The target is a bacterial DUF4065 domain-containing protein: MNEITIFSVAEWFLNKEPMTHKKLQKLCWYAYSWFIYIENDSPEDLTNKLFDCKFQAWVHGPVSTELYDIYKGSGMTLLETSKSPKFNAEVEKFLNDIFDNYGEFDGGELESITHQELPWKNARGDLKPYEASQNVISDKDIFKEYAER

The starting binder is a nanobody, numbered sequentially along its chain: EVQLQASGGGLVQAGGSLRLSCAASGRDSVTLPMAWFRQAPGKEREFVTAIRLMLGTTSYTDSVKGRFTISRDNAKNTVYLEMNSLKPEDTAVYYCATPDSIFNYHPRNPNGYDYWGQGTQVTVSS

Backbone model:
């Protein structure tokens, strides 16, 4: 079984289908986010995480800079992988659920969805839509987004 | 497609103990939360406890904390509810439930669950 990191989760998604860097970032974002909600009991104690990551509220939605550094310069090309990471059955079912729910959207559509959600909006604060930001998205806001739906 | 079978209810004296079971069948790879709800006569179905399958994190309604313990046996696809220090106000039909999807999941709301077992009666006499 492979260690669960943003990198092995990204490779797992790329093994499902080739996709743009933007789409990959958003799928990893939603895997991280939904895990926060379903595996923790309250926004005041969010110790259970799929992987450790500080997503930033960029103009085009949540971004992991560590993942960005690997794939920067790819533009709109479709990323591929030859790796096939394996996780336990529970984690793989969870990642399949994420892919089934979000995987039919392209990166721009996923970006638009993240722009409507509390975590990205709160991290942006009063920034205008075009202003760059490295503001870290709050895990507490992730939990609140799904709990209040 | 998921089927839940709840069992283990009965009549006990106040202060007594019972163990309920909820066996899941159908899709063996289901990795979603499982919960117990209860319904007393003339009342709405209310949340009792839940266990998450990926990490086993548990939640309890306040009135049962310290008295009830939820646990899971993955080999048997079965969730258990150990009920200790039972009180007459614990008298109810107990139901187990699981959601179809994490995307509609609300842990303490019955509407956040899609598959329900038939109930098992717990009666606590004074």
């Amino acid at each position: 079984m492979n260690e669960i990191t943003i990198f092995s989760v990204a490779e797992w998604f790329l093994n499902k289908e080739p996709m743009t860097h933007k789409k990959l970032q958003k799928l990893c974002w939603y895997a991280y986010s939904w895990f926060i909600y379903i595996e923790n009991d309250s926004p005041e104690d969010l110790t259970n995480k799929l992987f450790d990551c500080k997503f930033q509220a960029w103009v085009h939605g949540p971004v992991s800079t560590e993942l960005y550094d690997i794939y920067k310069g790819s533009g709109m090309t479709l990323l591929e992988t030859s790796k096939s990471p394996k996780f336990n059955a529970e984690v793989e079912k969870f990642l399949n659920d994420i892919f089934d729910n979000y995987g039919e959207f392209d990166g721009g559509e996923l970006e638009s969805i993240t722009h409507q959600e509390l975590p990205w909006k709160n991290a942006r604060g009063d920034l205008k839509p075009y202003e760059a930001s490295q503001n870290v998205i709050s895990d507490k806001d992730i939990f609140k987004e799904y709990a209040e739906r | 497609e998921v089927q839940l079978q709840a069992s283990g209810g009965g009549l006990v004296q106040a202060g007594g103990s019972l163990r309920l079971s909820c066996a899941a069948s159908g899709r063996d790879s289901v990795t979603l939360p499982m919960a117990w709800f209860r319904q007393a006569p003339g009342k709405e179905r209310e949340f009792v406890t839940a266990i998450r399958l990926m990490l086993g994190t548990t939640s309890y309604t306040d009135s049962v904390k310290g008295r009830f313990t939820i646990s899971r046996d993955n080999a048997k696809n079965t969730v258990y509810l150990e009920m200790n220090s039972l009180k007459p106000e614990d008298t109810a039909v107990y139901y187990c439930a699981t959601p179809d999807s994490i995307f509609n999941y609300h842990p303490r709301n019955p509407n956040g669950y899609d598959y329900w077992g038939q109930g098992t009666q717990v009666t606590v006499s004074s």

Nothing here is measured: every structure and every effect on binding is a computed prediction.

The first mutant changes the binder from L to T at position 55 and D to L at position 100. L55 lies against the target's F35 and N48, its backbone hydrogen-bonded to E39, while D100 has no lasting contact. The predicted effect is that binding gets stronger, and this mutant becomes the current lead. T55 keeps those contacts and adds packing and another hydrogen bond to E39. A small hydroxyl side chain plausibly suits this acidic neighbour, although the two changes cannot be separated.

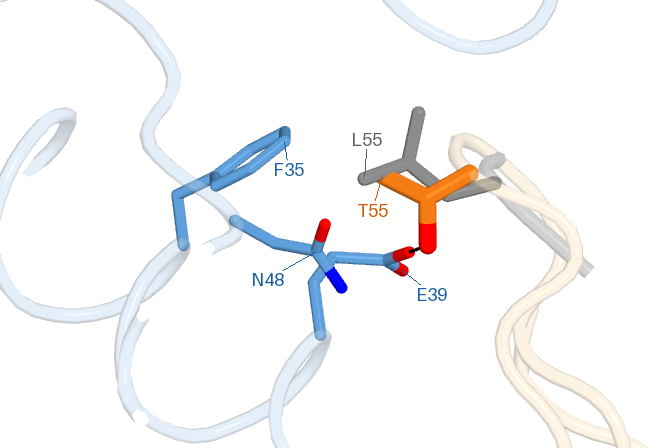
L to T at position 55 beside target F35, E39 and N48, with the old side chain gray, the new one orange and target residues blue. Throughout, dashed lines are the polar contacts of just the one model drawn; the discussion ignores those that don't recur across predictions.

Next come T to A at position 31 and M to L at position 54. T31 touches the target's K93, and M54 rests among F35, I38, E39, E90, V91 and F94. The pair leaves the nanobody an equally good binder in prediction, so the lead stays. A31 touches target E90 and K93, and L54 keeps every partner but I38, suggesting that this largely nonpolar patch accepts different aliphatic shapes.

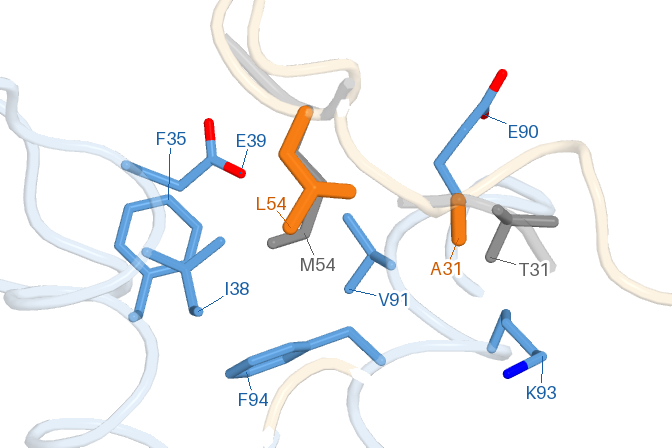
M to L at position 54 and T to A at position 31, with target F35, E90, K93 and F94.

Another mutant combines S to P at position 29, which has no steady partner, with S to T at position 59, which hydrogen-bonds to the target's D41. These changes seem not to matter for predicted binding and are dropped. T59 touches D41 without the bond, while binder R72 and K76 gain salt bridges to target E90, perhaps in compensation.

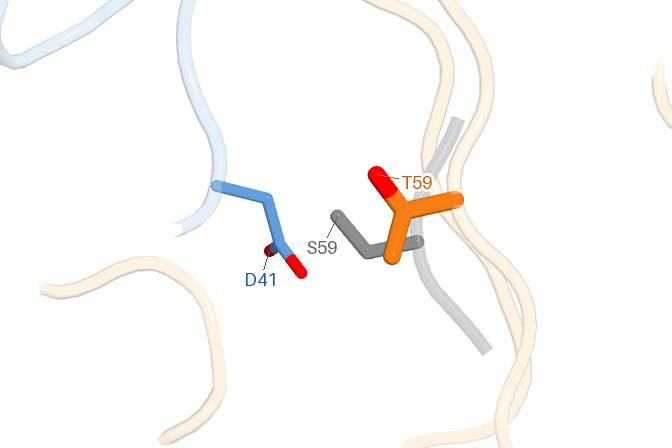
S to T at position 59 beside target D41.

S to T at position 59 recurs with I to M at position 102, where isoleucine contacts the target's I38 and F94. The expected effect is that binding gets neither stronger nor weaker, and the lead stands. T59 keeps the hydrogen bond this time, and M102 also reaches target W34, D97 and I98. The extra reach apparently buys little, possibly because a flexible chain is costly to immobilize.

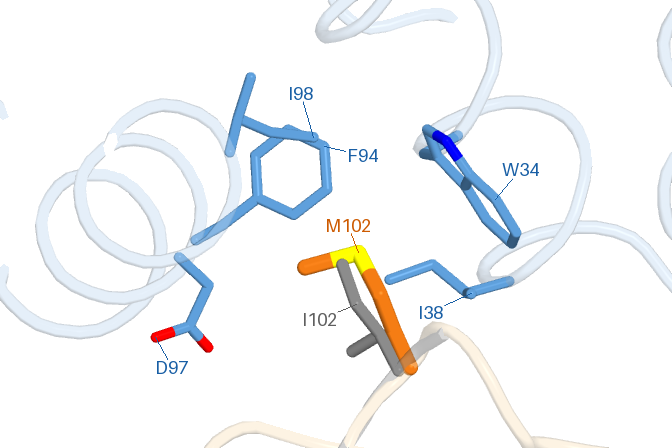
I to M at position 102 among target W34, I38, F94, D97 and I98.

Three changes arrive together: D to N at position 28, L to G at position 53 and F to Y at position 103. On the target, D28 grazes K93, L53 touches E90, and F103 sits against W34, D97, I98 and N101. The set leaves modelled affinity about the same and is not kept. N28 and G53 make only glancing contact. Y103 trades target I98 for Y102 and hydrogen-bonds to the D97 backbone, so gains and losses may cancel.

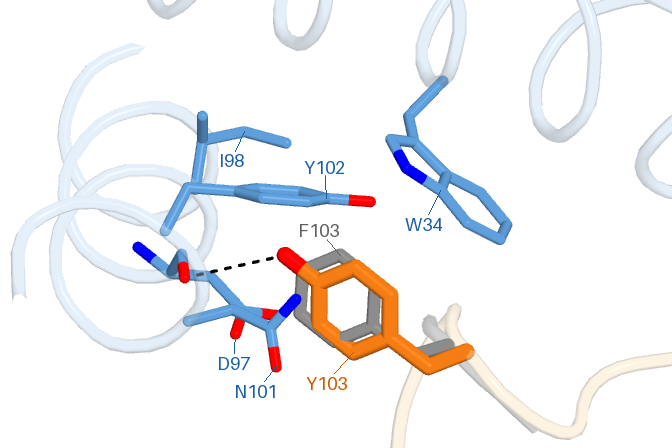
F to Y at position 103, with target W34, D97, I98, N101 and Y102.

S to P at position 29, a site without steady contact, is now paired with I to V at position 102, beside the target's I38 and F94. The pair seems to make no difference to computed binding, and the lead is unchanged. P29 finds no partner, while V102 keeps both and adds W34, suggesting that a smaller branched residue suffices.

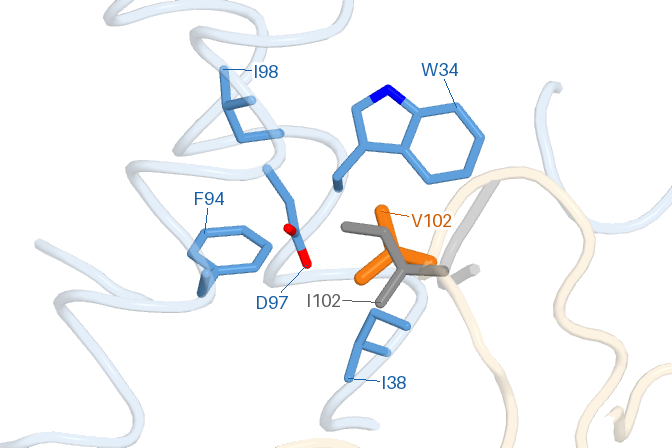
I to V at position 102 near target W34, I38 and F94.

The next mutant carries M to I at position 54, Y to F at position 105 and G to S at position 112. M54 occupies the target patch around F35, V91 and F94, Y105 touches I38 and bonds through its backbone to Y37, and G112 has no stable contact. The predicted effect is stronger binding, and all three changes enter the current lead. I54 loses only I38, F105 keeps the tyrosine's contacts, and S112 gains none. Binder T57 now hydrogen-bonds to the target's E39 backbone, and binder N74 meets E90. The stiffer isoleucine may settle the CDR2 loop, but no change is tested alone.

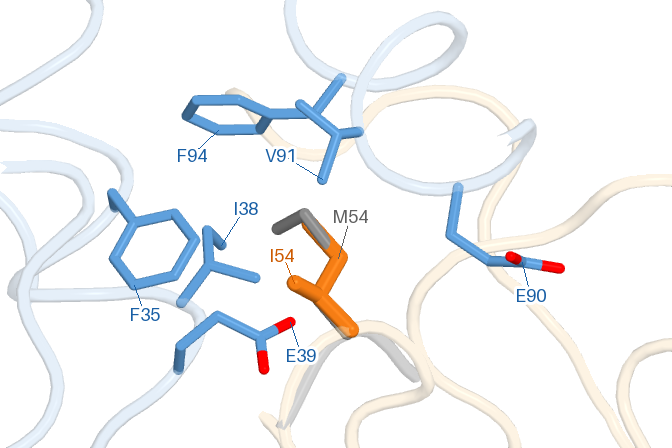
M to I at position 54 among target F35, I38, E39, E90, V91 and F94.

R to H at position 52 comes with T to H at position 55. R52 forms a salt bridge with the target's D41, bonds to the I38 backbone and touches E39, to which T55 makes two hydrogen bonds. The changes leave the nanobody a far weaker binder in prediction and are discarded. H52 loses the salt bridge, and H55 the side-chain hydrogen bond. Histidine, shorter than arginine, bulkier than threonine and mostly uncharged, probably matches this acidic stretch poorly.

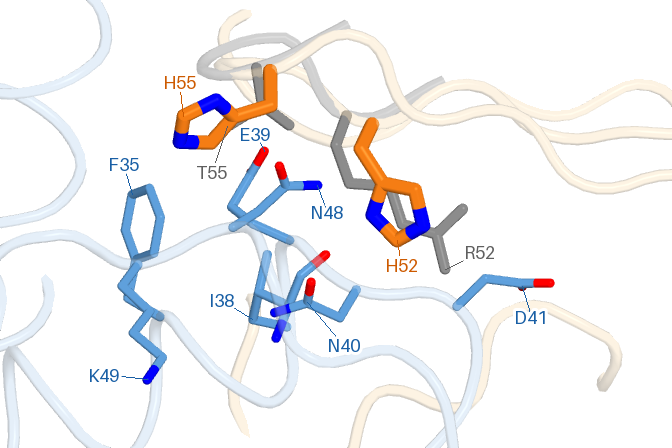
R to H at position 52 and T to H at position 55, with target I38, E39, D41 and N48.

In CDR3, I to L at position 102 joins F to Y at position 103. I102 touches the target's I38 and F94, and F103 covers W34, D97, I98 and N101. The pair seems to hurt predicted binding, so the lead holds. L102 gains a backbone bond to D97 but leaves I38, Y103 exchanges D97 and I98 for target Y102, and binder F105 loses its bond to Y37. Since tyrosine is tolerated in an earlier mutant, the leucine or the combination may displace the loop.

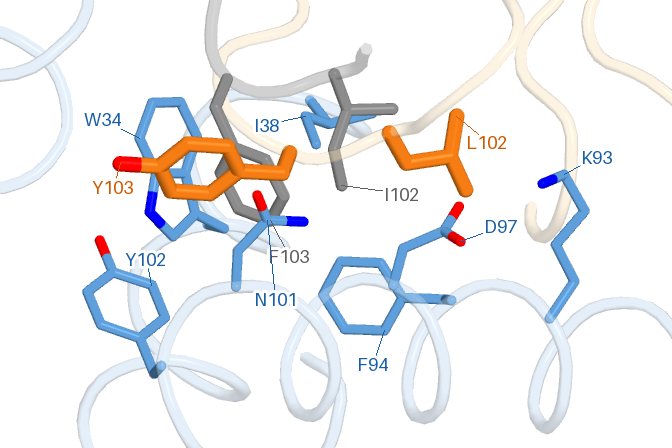
I to L at position 102 and F to Y at position 103, with target W34, I38, F94 and D97.

P to A at position 33, which has no steady target contact, accompanies I to V at position 102, which meets the target's I38 and F94. The expected effect is that binding gets stronger, making this the current lead. The contacts at these sites do not explain it: A33 has no partner and V102 keeps only I38. Valine brings no gain in its earlier pairing, so removing proline may help CDR1 settle, though the background also differs.

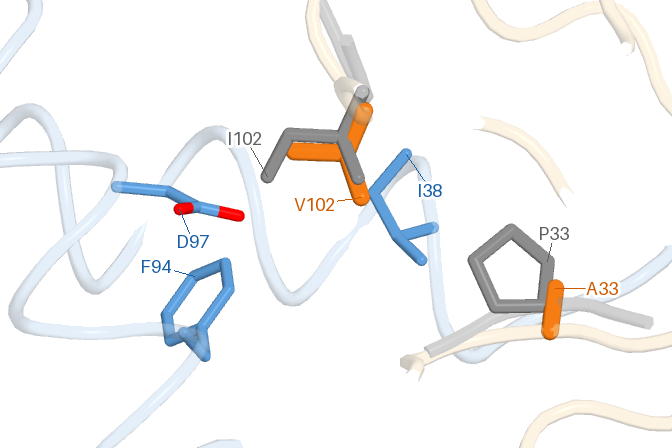
I to V at position 102 and P to A at position 33, with target I38, F94 and D97.

A further mutant has I to H at position 54, T to H at position 55 and F to M at position 105. I54 and T55 both lie against the target's F35 and E39, I54 also reaches F94, and F105 contacts Y37 and I38. The trio leaves a much weaker binder in the model and is set aside. H54 bonds to target E90 but loses E39 and F94, and M105 loses I38. H55 retains both bonds to E39, so lost nonpolar packing or histidine's bulk is the likelier cause.

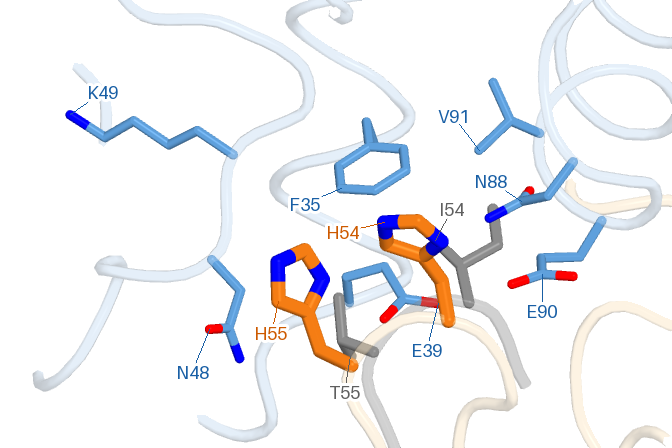
I to H at position 54 and T to H at position 55, with target F35, E39, N48 and E90.

L to P at position 53 is tried with R to S at position 108. L53 only brushes the target's E39 and E90, whereas R108 forms a salt bridge with D41. The changes seem to hurt computed binding badly and are not retained. S108 loses the bridge, P53 shifts onto target I38, and binder V30 and L32 lose contact with E90. Given that glycine is tolerated at 53, proline's constrained backbone may be disturbing the neighbouring loops.

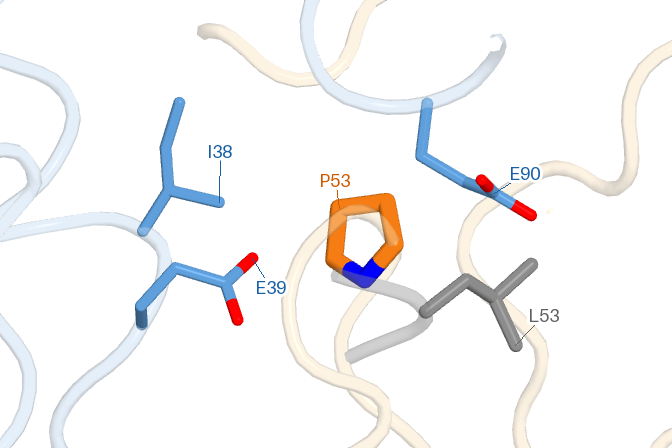
L to P at position 53 near target I38, E39 and E90.

T to S at position 57 is combined with H to R at position 106. T57 bonds to the target's E39 backbone and N48 and touches N40, while H106 bonds to Y37 and the R149 backbone and touches A147. Binding is predicted to get neither stronger nor weaker, and the lead remains. S57 keeps only its E39 bond, while R106 keeps both bonds and adds one to the target's Y146 backbone, perhaps balancing the loss.

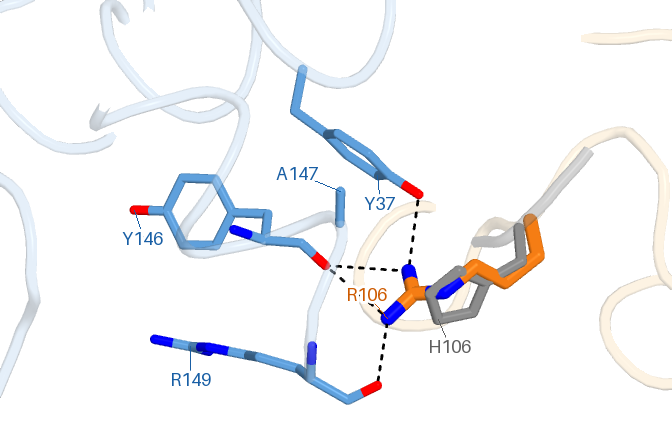
H to R at position 106, with target Y37, Y146, A147 and R149.

H to R at position 106 returns with F to L at position 103, replacing the residues that face the target's Y37 and W34, respectively. This leaves an equally good binder by prediction, and neither change is adopted. R106 rests on Y37 and bonds to the target's Y146 backbone. L103 preserves the phenylalanine's contacts, implying that nonpolar bulk matters more here than aromaticity.

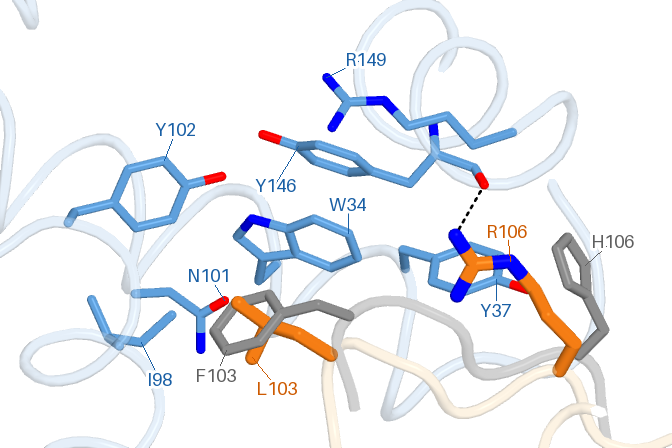
F to L at position 103 and H to R at position 106, with target W34, Y37, I98 and Y146.

Next are T to N at position 55, F to Y at position 103 and H to W at position 106. On the target, T55 bonds to E39, F103 lies against W34 and I98, and H106 bonds to Y37 and R149. The combination seems to hurt predicted binding severely and is dropped. The model cannot place this mutant reliably, so there are no new contacts to explain the loss.

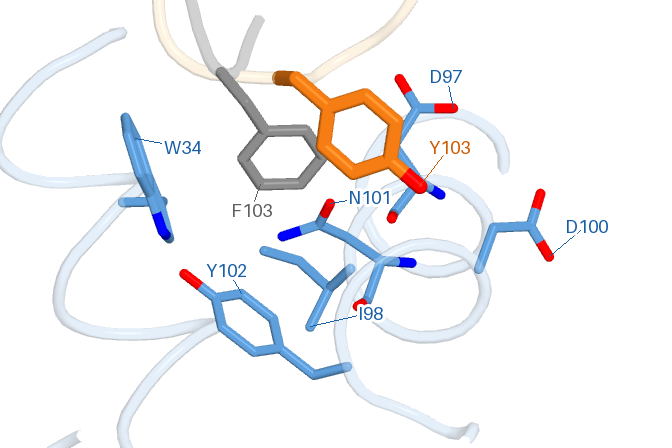
F to Y at position 103, laid onto the current lead's pose, with target W34, D97, I98 and N101.

Another mutant brings L to F at position 32, L to M at position 53 and H to R at position 106. L32 contacts the target's E90, K93 and F94, L53 skims E39 and E90, and H106 bonds to Y37 and R149. The expected effect is little change in binding, so the lead stays. F32 moves to target I38, M53 remains marginal, and R106 again adds a bond to Y146. The new contacts may simply substitute for the old.

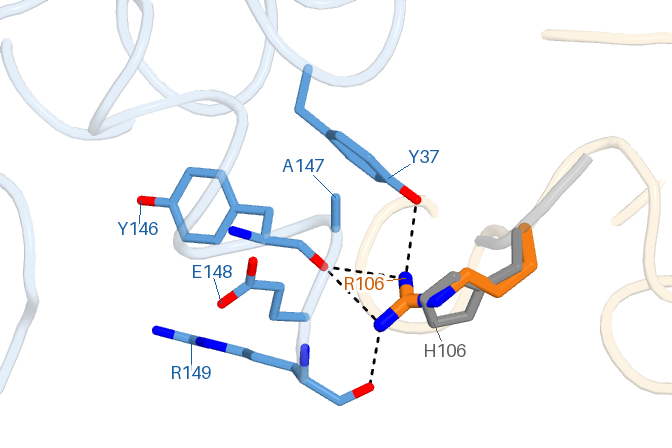
H to R at position 106 beside target Y37 and Y146 through R149.

V to L at position 102, against the target's I38, is paired with R to K at position 108, salt-bridged to D41. The pair leaves modelled binding about as strong and is not carried forward. L102 still touches I38, while K108 has no lasting contact, suggesting that this salt bridge is dispensable.

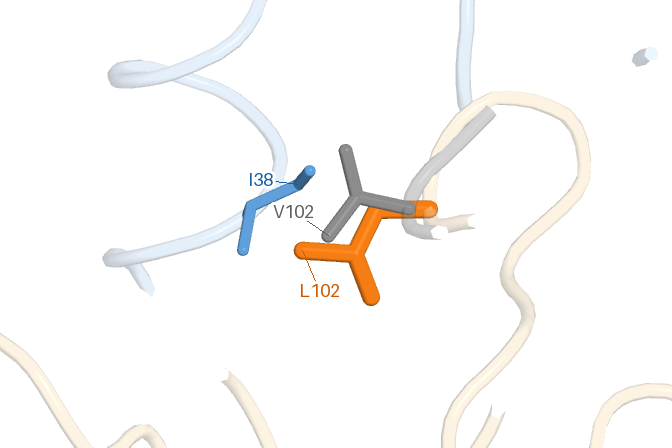
V to L at position 102 beside target I38.

The best design is the current lead, predicted to bind far more strongly than the start, in a confidently modelled complex. Its new residues are A33, I54, T55, L100, V102, F105 and S112.

Its sequence is: EVQLQASGGGLVQAGGSLRLSCAASGRDSVTLAMAWFRQAPGKEREFVTAIRLITGTTSYTDSVKGRFTISRDNAKNTVYLEMNSLKPEDTAVYYCATPLSVFNFHPRNPNSYDYWGQGTQVTVSS

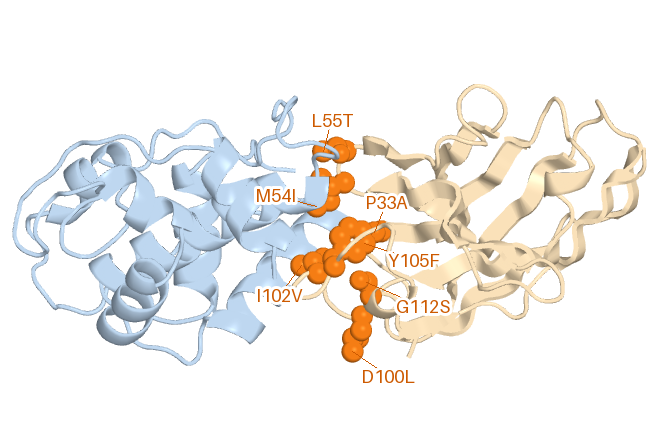
The final complex, with the target pale blue, the binder pale orange and side chains that differ from the start as orange spheres.

The predictions favor a CDR2 that meets the target's acidic E39 and D41 with arginine at 52 and small hydroxyl residues at 55, 57 and 59. Beside them, an aliphatic residue at 54, isoleucine in the best design, covers target F35, V91 and F94. In CDR3 they favor a modest aliphatic residue at 102 against target I38, phenylalanine or leucine at 103 against W34 and I98, an aromatic ring at 105, and histidine or arginine at 106 near Y37. In CDR1, V30 and L32 lie along target E90 and K93, possibly helped by alanine at 33.

The changes to avoid, each seen only in combination, are histidine at 52, 54 or 55, proline at 53, leucine at 102 together with tyrosine at 103, and the trio of N55, Y103 and W106. Extra contacts do not reliably strengthen predicted binding, and preserving the close polar and nonpolar fit of CDR2 appears to matter most.